Client: The target is a conserved protein from Candidatus Methanosuratincola with a predicted RNA-binding PUA domain: MLIKKRHPVSTKEIKEILERASRIAPKLPETIDKKKGLEVVELDSGEKVYLQEKRPVLIELEGKLMPALTASEGVLSEIPRIVVDMGAVPYICNGADVMAPGIRSVPEGVKPGDVVAVADERHNKVLAVGVLAMERERILNREKGKAVKNVHHVGDEIWKNMLKI

The starting minibinder is: MRELYERIARYFLRLVEEARSEEERKAFENLYIGFQYFASDYVEEGDSEEAIRKVRELERFFERQFREALRELRQ

The predicted pose of the binder on its target:
Amino acid sequence: MLIKKRHPVSTKEIKEILERASRIAPKLPETIDKKKGLEVVELDSGEKVYLQEKRPVLIELEGKLMPALTASEGVLSEIPRIVVDMGAVPYICNGADVMAPGIRSVPEGVKPGDVVAVADERHNKVLAVGVLAMERERILNREKGKAVKNVHHVGDEIWKNMLKI
Amino acid sequence: MRELYERIARYFLRLVEEARSEEERKAFENLYIGFQYFASDYVEEGDSEEAIRKVRELERFFERQFREALRELRQ
């Protein structure tokens, strides 16, 4: 993981981030103590990782803001949950995008561009957060192709280096 | 439960340590981390029959994934 830039986030920008976070998940702003401040780390792969006291709290890619997997279950349960079969688990944990045939459940009302959590069918563990890339109806029809862009997953560099960032 | 988990985790860690390439090591590390992540709540839960059953299920699942990764990468 290569860090391109690291710097403090201004008070004005923190307010804007909190507002954006509330629209993603109502409890997400509760993970951020405004008085403690934030840092942002920009990765050479394009992600922005927001840190509070050196711990990842938010990730942003191409304008899409999402919680880090360190978020509580209460926060993660507030974003739409895509359920995948167990066969998809090793691929997702290795950074693969979620392919439509591997999906078991898609909540109603989601649209491409929405931030989603990816969880397994057996243990209901959230193993990734990402961006929906396919219309719900196409996923239900089992069309081949990428359904969720995998942005952050268990075992990725953000996960492994969260205390070092 | 703790002894069971530690035996399984040590077995999978050994597979990581015996990797023959960086590509293998990364794949095996991801599987090892995956096992630890999936098992964590059951380990916290302790010695209930259901928690033990789930950890054994995870053992079988991840052992299969290690074997499949090994087969694919060492062709």

Where do they meet?

Consultant: The binder's second and third helices cover a site that includes target residues M86, V89, P90, C93 and N94, the stretch from D120 to L127, and V154, W159 and K160. Residues numbered 75 or below are the binder's. Every structure and effect on binding here is computed from a predicted interface, and none is measured.

Client: What does Y37Q do to the starting design?

Consultant: It is expected to reduce affinity sharply. In helix 2, Y37 lies against target K125, V126, V154 and W159 and hydrogen-bonds to the V126 backbone. With glutamine, no reliable binding arrangement emerges, suggesting that the broad ring anchors the binder.

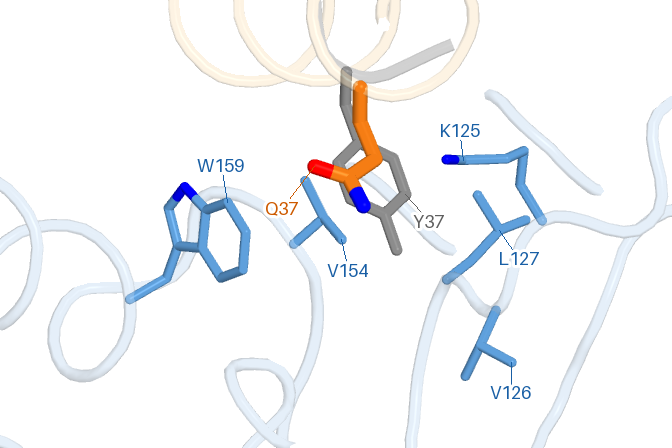
Y37Q beside target K125, V126, V154 and W159, with the old side chain gray, the new one orange and target residues blue. Throughout, dashed lines are the polar contacts of just the one model drawn; a bond that most other predictions lack is treated as absent in the text.

Client: And I33H/Y37V/S40Q?

Consultant: A large reduction in affinity is expected. H33 keeps target G155 and W159 but loses K160, V37 reaches only V154, and Q40 finds no lasting partner. Losing the tyrosine is a plausible cause, though these edits cannot be separated.

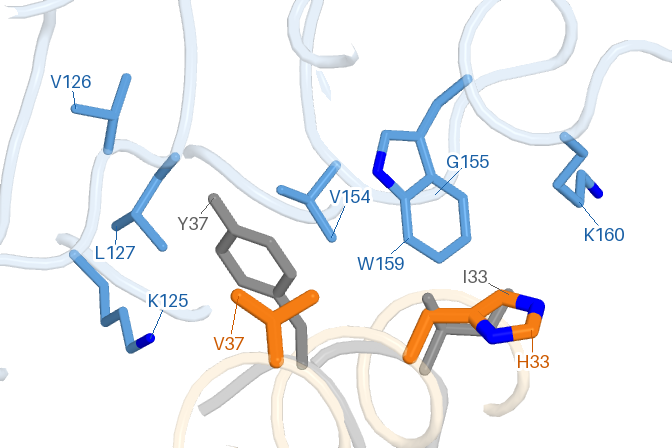
Y37V and I33H near target K125, V154, W159 and K160.

Client: What about F61A, in helix 3?

Consultant: That is expected to reduce affinity. F61 rests on target M86 and V89, while alanine meets P90 instead. Binder L58 and F62 pick up the vacated contacts, apparently without making up for the lost hydrophobic bulk.

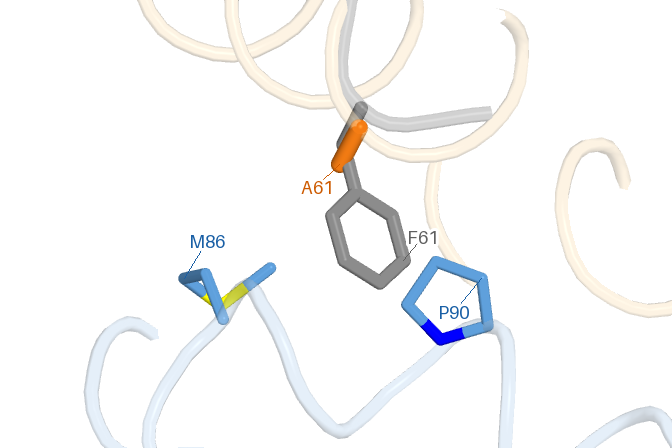
F61A near target M86 and P90, with the old binder laid onto the new pose.

Client: How does K54Q/L58Q/Q65F fare?

Consultant: Expected affinity falls steeply. F65 adds target Y91 to its P90 contact, but polar Q58 largely gives up leucine's hold on H123, and position 54 still only grazes R122 and H123. This design alone cannot assign the blame.

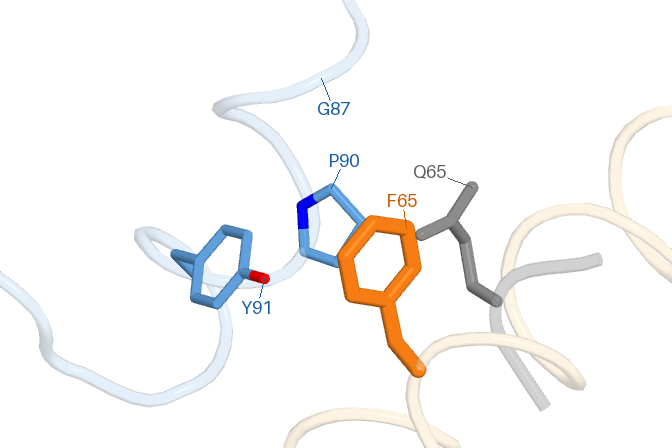
Q65F with target G87, P90 and Y91.

Client: What happens with E68I?

Consultant: It is expected to enhance affinity, and becomes the running best. Neither side chain at this helix 3 position touches the target consistently, so the contacts leave the gain unexplained.

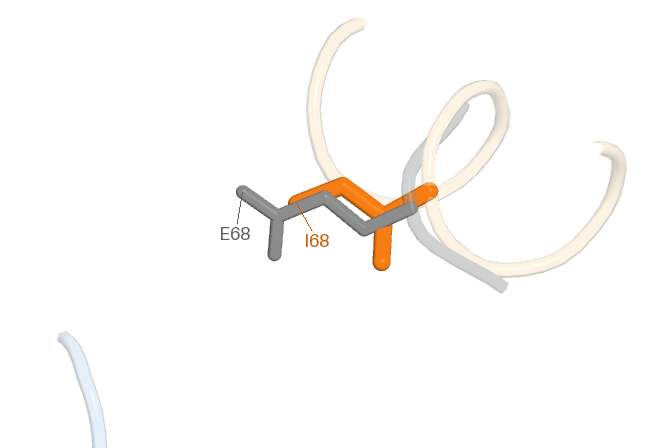
E68I, with no target residue close enough to draw.

Client: Suppose Y42F/K54N/F61L goes on top of that.

Consultant: Together they are expected to enhance affinity, and all three join the running best. F42 stays against target H123 without tyrosine's hydrogen bond. N54 hydrogen-bonds to R122, which lysine only brushed, and L61 keeps M86 while releasing V89. The gain belongs to the set.

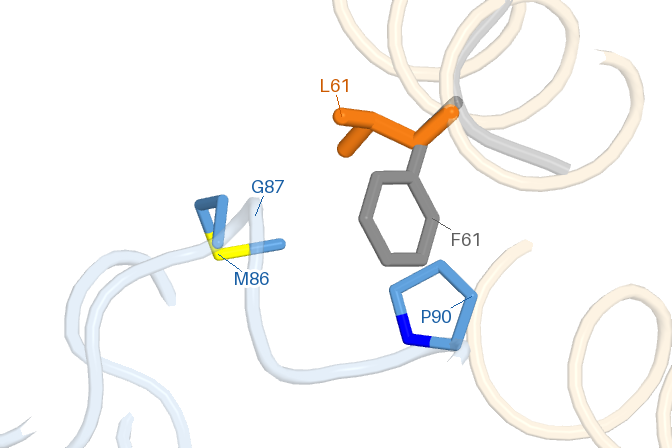
F61L near target M86, G87 and P90, with the old binder laid onto the new pose.

Client: What about E29W/L31Y/Y37K?

Consultant: Affinity is expected to drop greatly, with no dependable bound structure. The edits remove E29's salt bridge to target K160, enlarge L31 beside P90 and N94, and trade the Y37 ring for a positive charge near K125. Any could contribute.

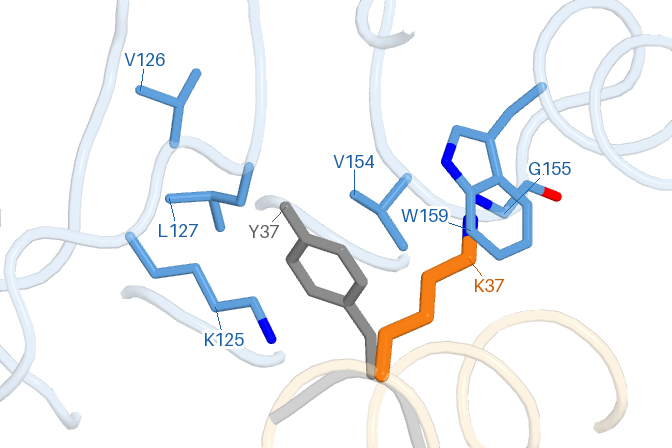
Y37K near target K125, V126 and V154, with the variant laid onto the earlier design's pose.

Client: And G34M, in helix 2?

Consultant: Expect a large reduction in affinity. Glycine just skims target C93. Methionine presses on C93 and V154, but binder N30 and L31 lose packing against N94, and F62 loses V89. The side chain probably props the surfaces apart.

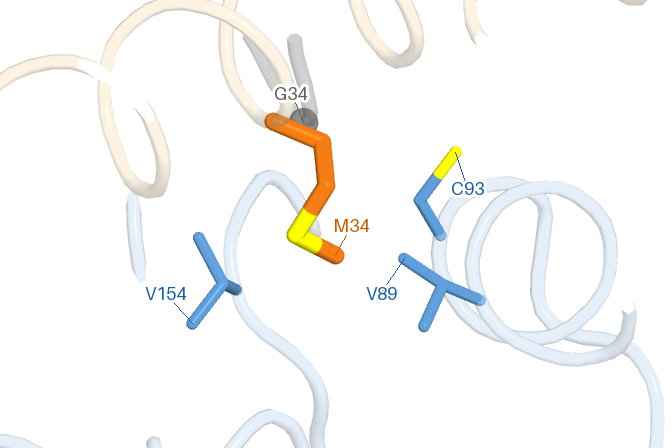
G34M among target V89, C93 and V154.

Client: What does Q65F do alone?

Consultant: Expected affinity is about unchanged, so the running best stands. Q65 already lies on target P90 and Y91. Phenylalanine adds N94, while binder L31 loses it. This hints that the earlier loss with K54Q/L58Q/Q65F came from the other edits, though the background differs.

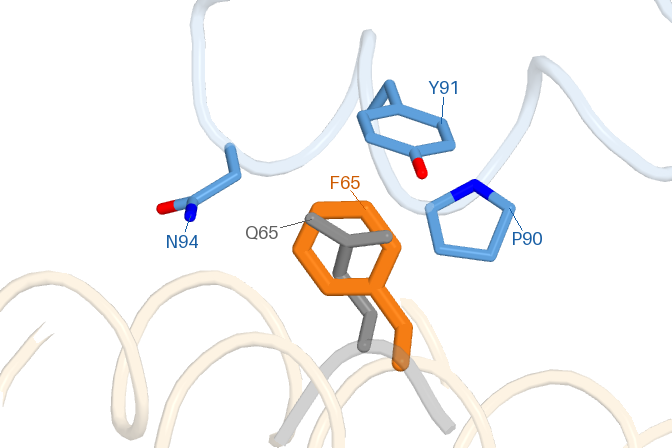
Q65F against target P90, Y91 and N94.

Client: How about E57L?

Consultant: No real change in affinity is expected, and E57 stays. This helix 3 residue trades a salt bridge with target R122 for hydrophobic contact with M86, perhaps an even exchange.

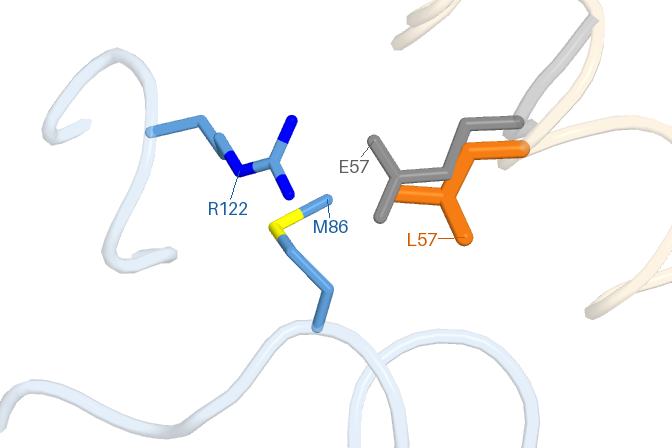
E57L with target M86 and R122.

Client: And N54K, restoring the original residue?

Consultant: The reversal is expected to reduce affinity. The hydrogen bond to target R122 disappears, and lysine only brushes H123. A short, neutral side chain probably suits the arginine's surroundings better than another positive charge.

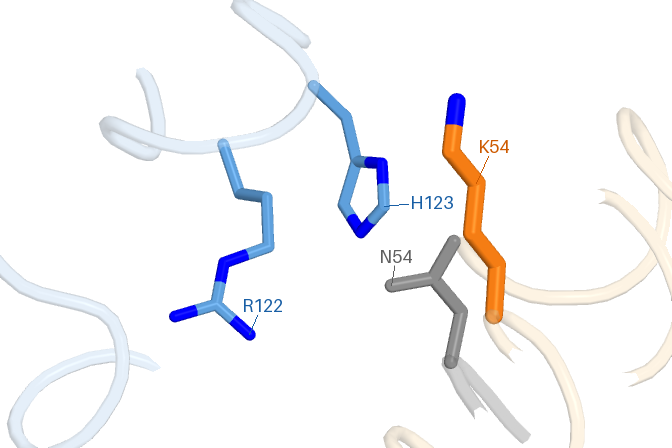
N54K beside target R122 and H123.

Client: What comes of A27S/L61F/Q65E?

Consultant: Affinity is expected to stay level, so none is kept. S27 gains a hydrogen bond to target N94, F61 spreads from M86 onto G87 and P90, and E65 holds P90 and Y91. The added contacts bring no apparent net benefit.

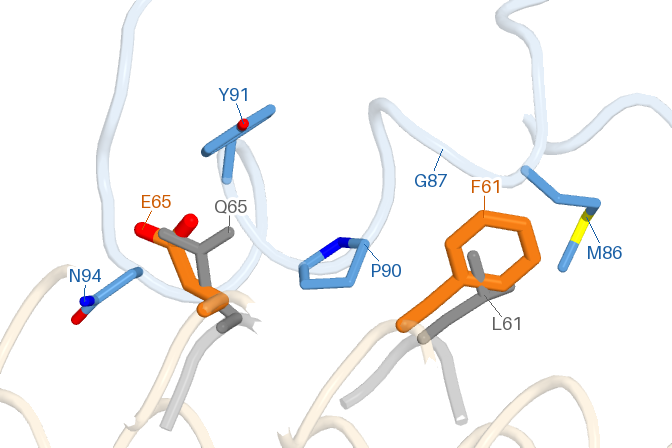
L61F and Q65E near target M86, G87, P90 and Y91.

Client: What about G34N?

Consultant: It is expected to reduce affinity severely. Asparagine reaches target C93 and V154 and even hydrogen-bonds to the V154 backbone, yet the same N94 and V89 contacts vanish as with methionine. Since polar and nonpolar replacements behave alike, lack of room is the likely problem.

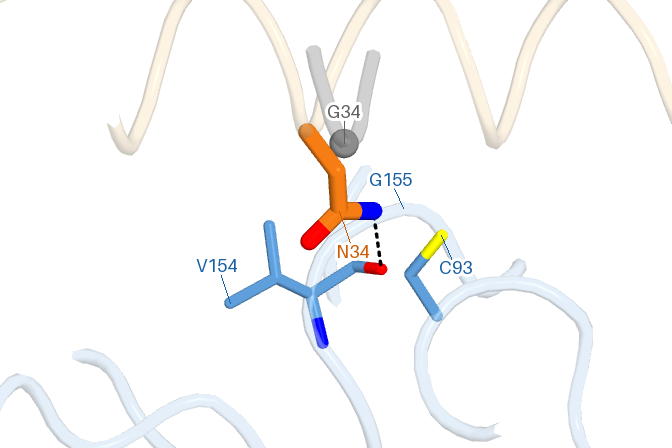
G34N beside target C93, V154 and G155.

Client: And Q65I?

Consultant: The prediction is essentially the same affinity, and glutamine remains. Isoleucine covers target P90 and Y91 just as glutamine does, so this spot seems indifferent to polarity.

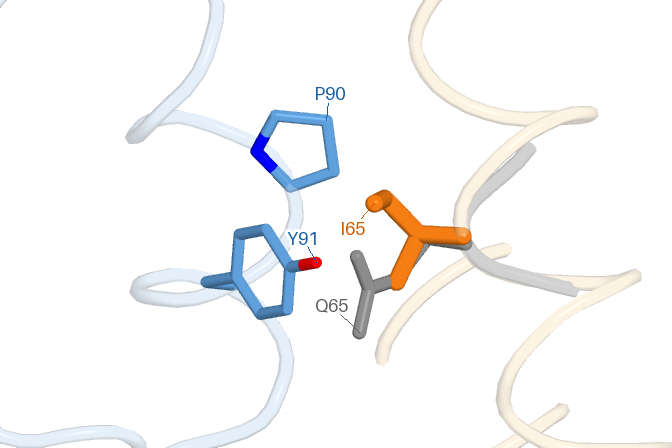
Q65I against target P90 and Y91.

Client: How does F38L fare?

Consultant: Little difference in affinity is expected, and F38 is retained. Its ring, on helix 2, touches target V89, D120, K125 and L127, whereas leucine keeps only K125. A new hydrogen bond from binder S40 to K125 may compensate.

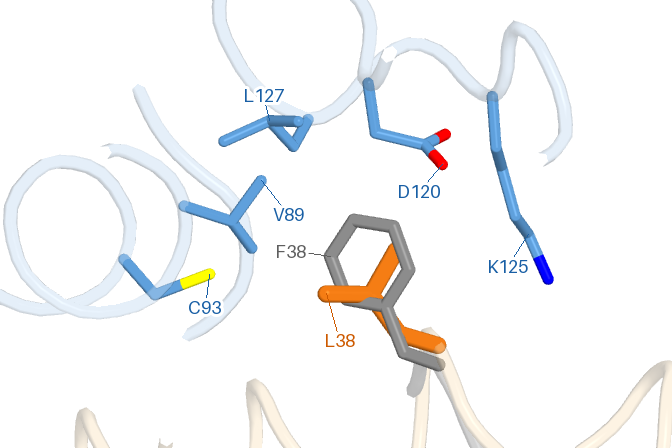
F38L among target V89, D120, K125 and L127.

Client: What does L61A do?

Consultant: A steep fall in affinity is expected. Alanine gives up target M86 for P90, and a new hydrogen bond from binder E45 to H123 does not rescue it. As with F61A, the side chain seems too small to cover the methionine.

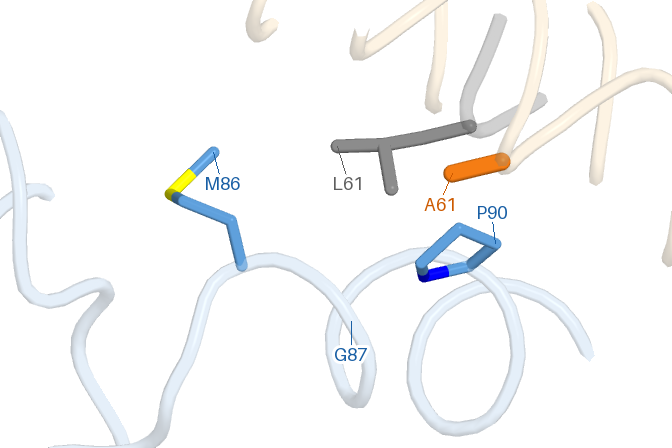
L61A near target M86, G87 and P90.

Client: And A69L?

Consultant: This one is expected to enhance affinity and enters the running best. Alanine, late in helix 3, has no steady target contact, and leucine only grazes N94. Binder L61 gains P90 while L31 loses N94, so the helices may settle differently, but the contacts offer no clear explanation.

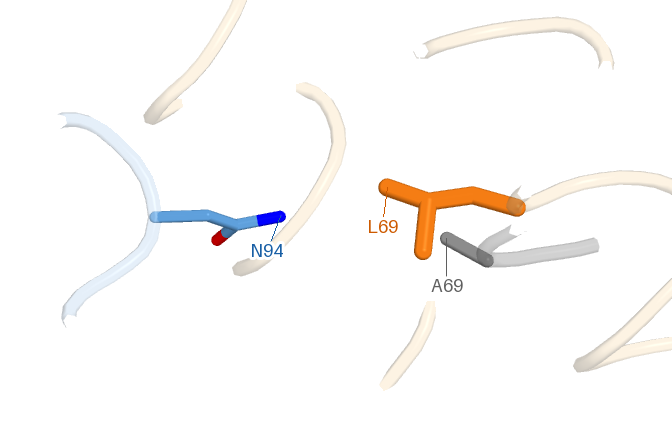
A69L near target N94.

Client: What about F62Y?

Consultant: It is expected to reduce affinity heavily. F62, on helix 3, nestles against target V89, P90 and C93, while tyrosine keeps only P90. The added hydroxyl probably fits poorly in this snug, nonpolar patch.

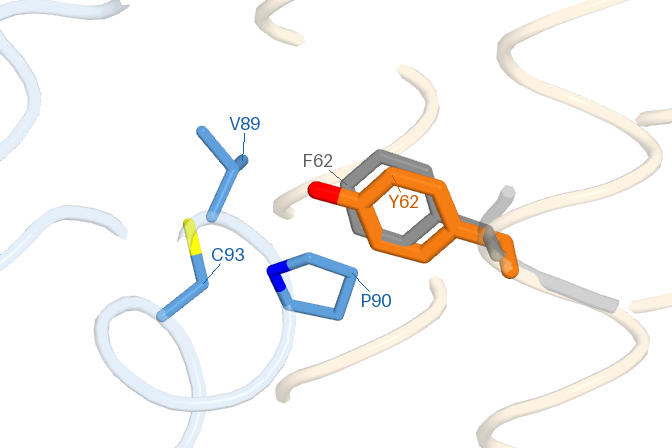
F62Y with target V89, P90 and C93.

Client: Which design is best overall?

Consultant: The one carrying Y42F/K54N/F61L/E68I/A69L, which has a confidently modelled interface and is expected to enhance affinity greatly over the start: MRELYERIARYFLRLVEEARSEEERKAFENLYIGFQYFASDFVEEGDSEEAIRNVRELERLFERQFRILLRELRQ

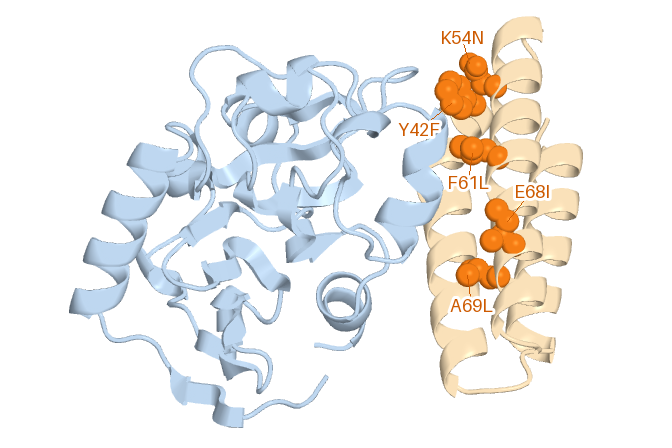
The whole final complex, target pale blue and binder pale orange, with side chains that differ from the start as orange spheres.

Client: So what does this target want from a binder?

Consultant: On helix 2, the predictions favor tyrosine at 37, lying on target K125 and V154 and bonding to the V126 backbone, and glycine at 34, where the surfaces come close. On helix 3, they favor a bulky hydrophobic residue at 61 over M86 and phenylalanine at 62 against V89, P90 and C93. Asparagine is preferred to lysine at 54, although in the final model it rests on H123 rather than bonding to R122. Isoleucine at 68 and leucine at 69 help for unclear reasons.

Binder I33 on target W159, N30 on N94, and the salt bridges from E29 to K160 and D41 to K125 also line the interface, but none is tested alone. Positions 38, 57 and 65 tolerate the replacements tried. The predictions argue against removing the tyrosine at 37, crowding 34, shrinking 61 to alanine, or adding a hydroxyl at 62.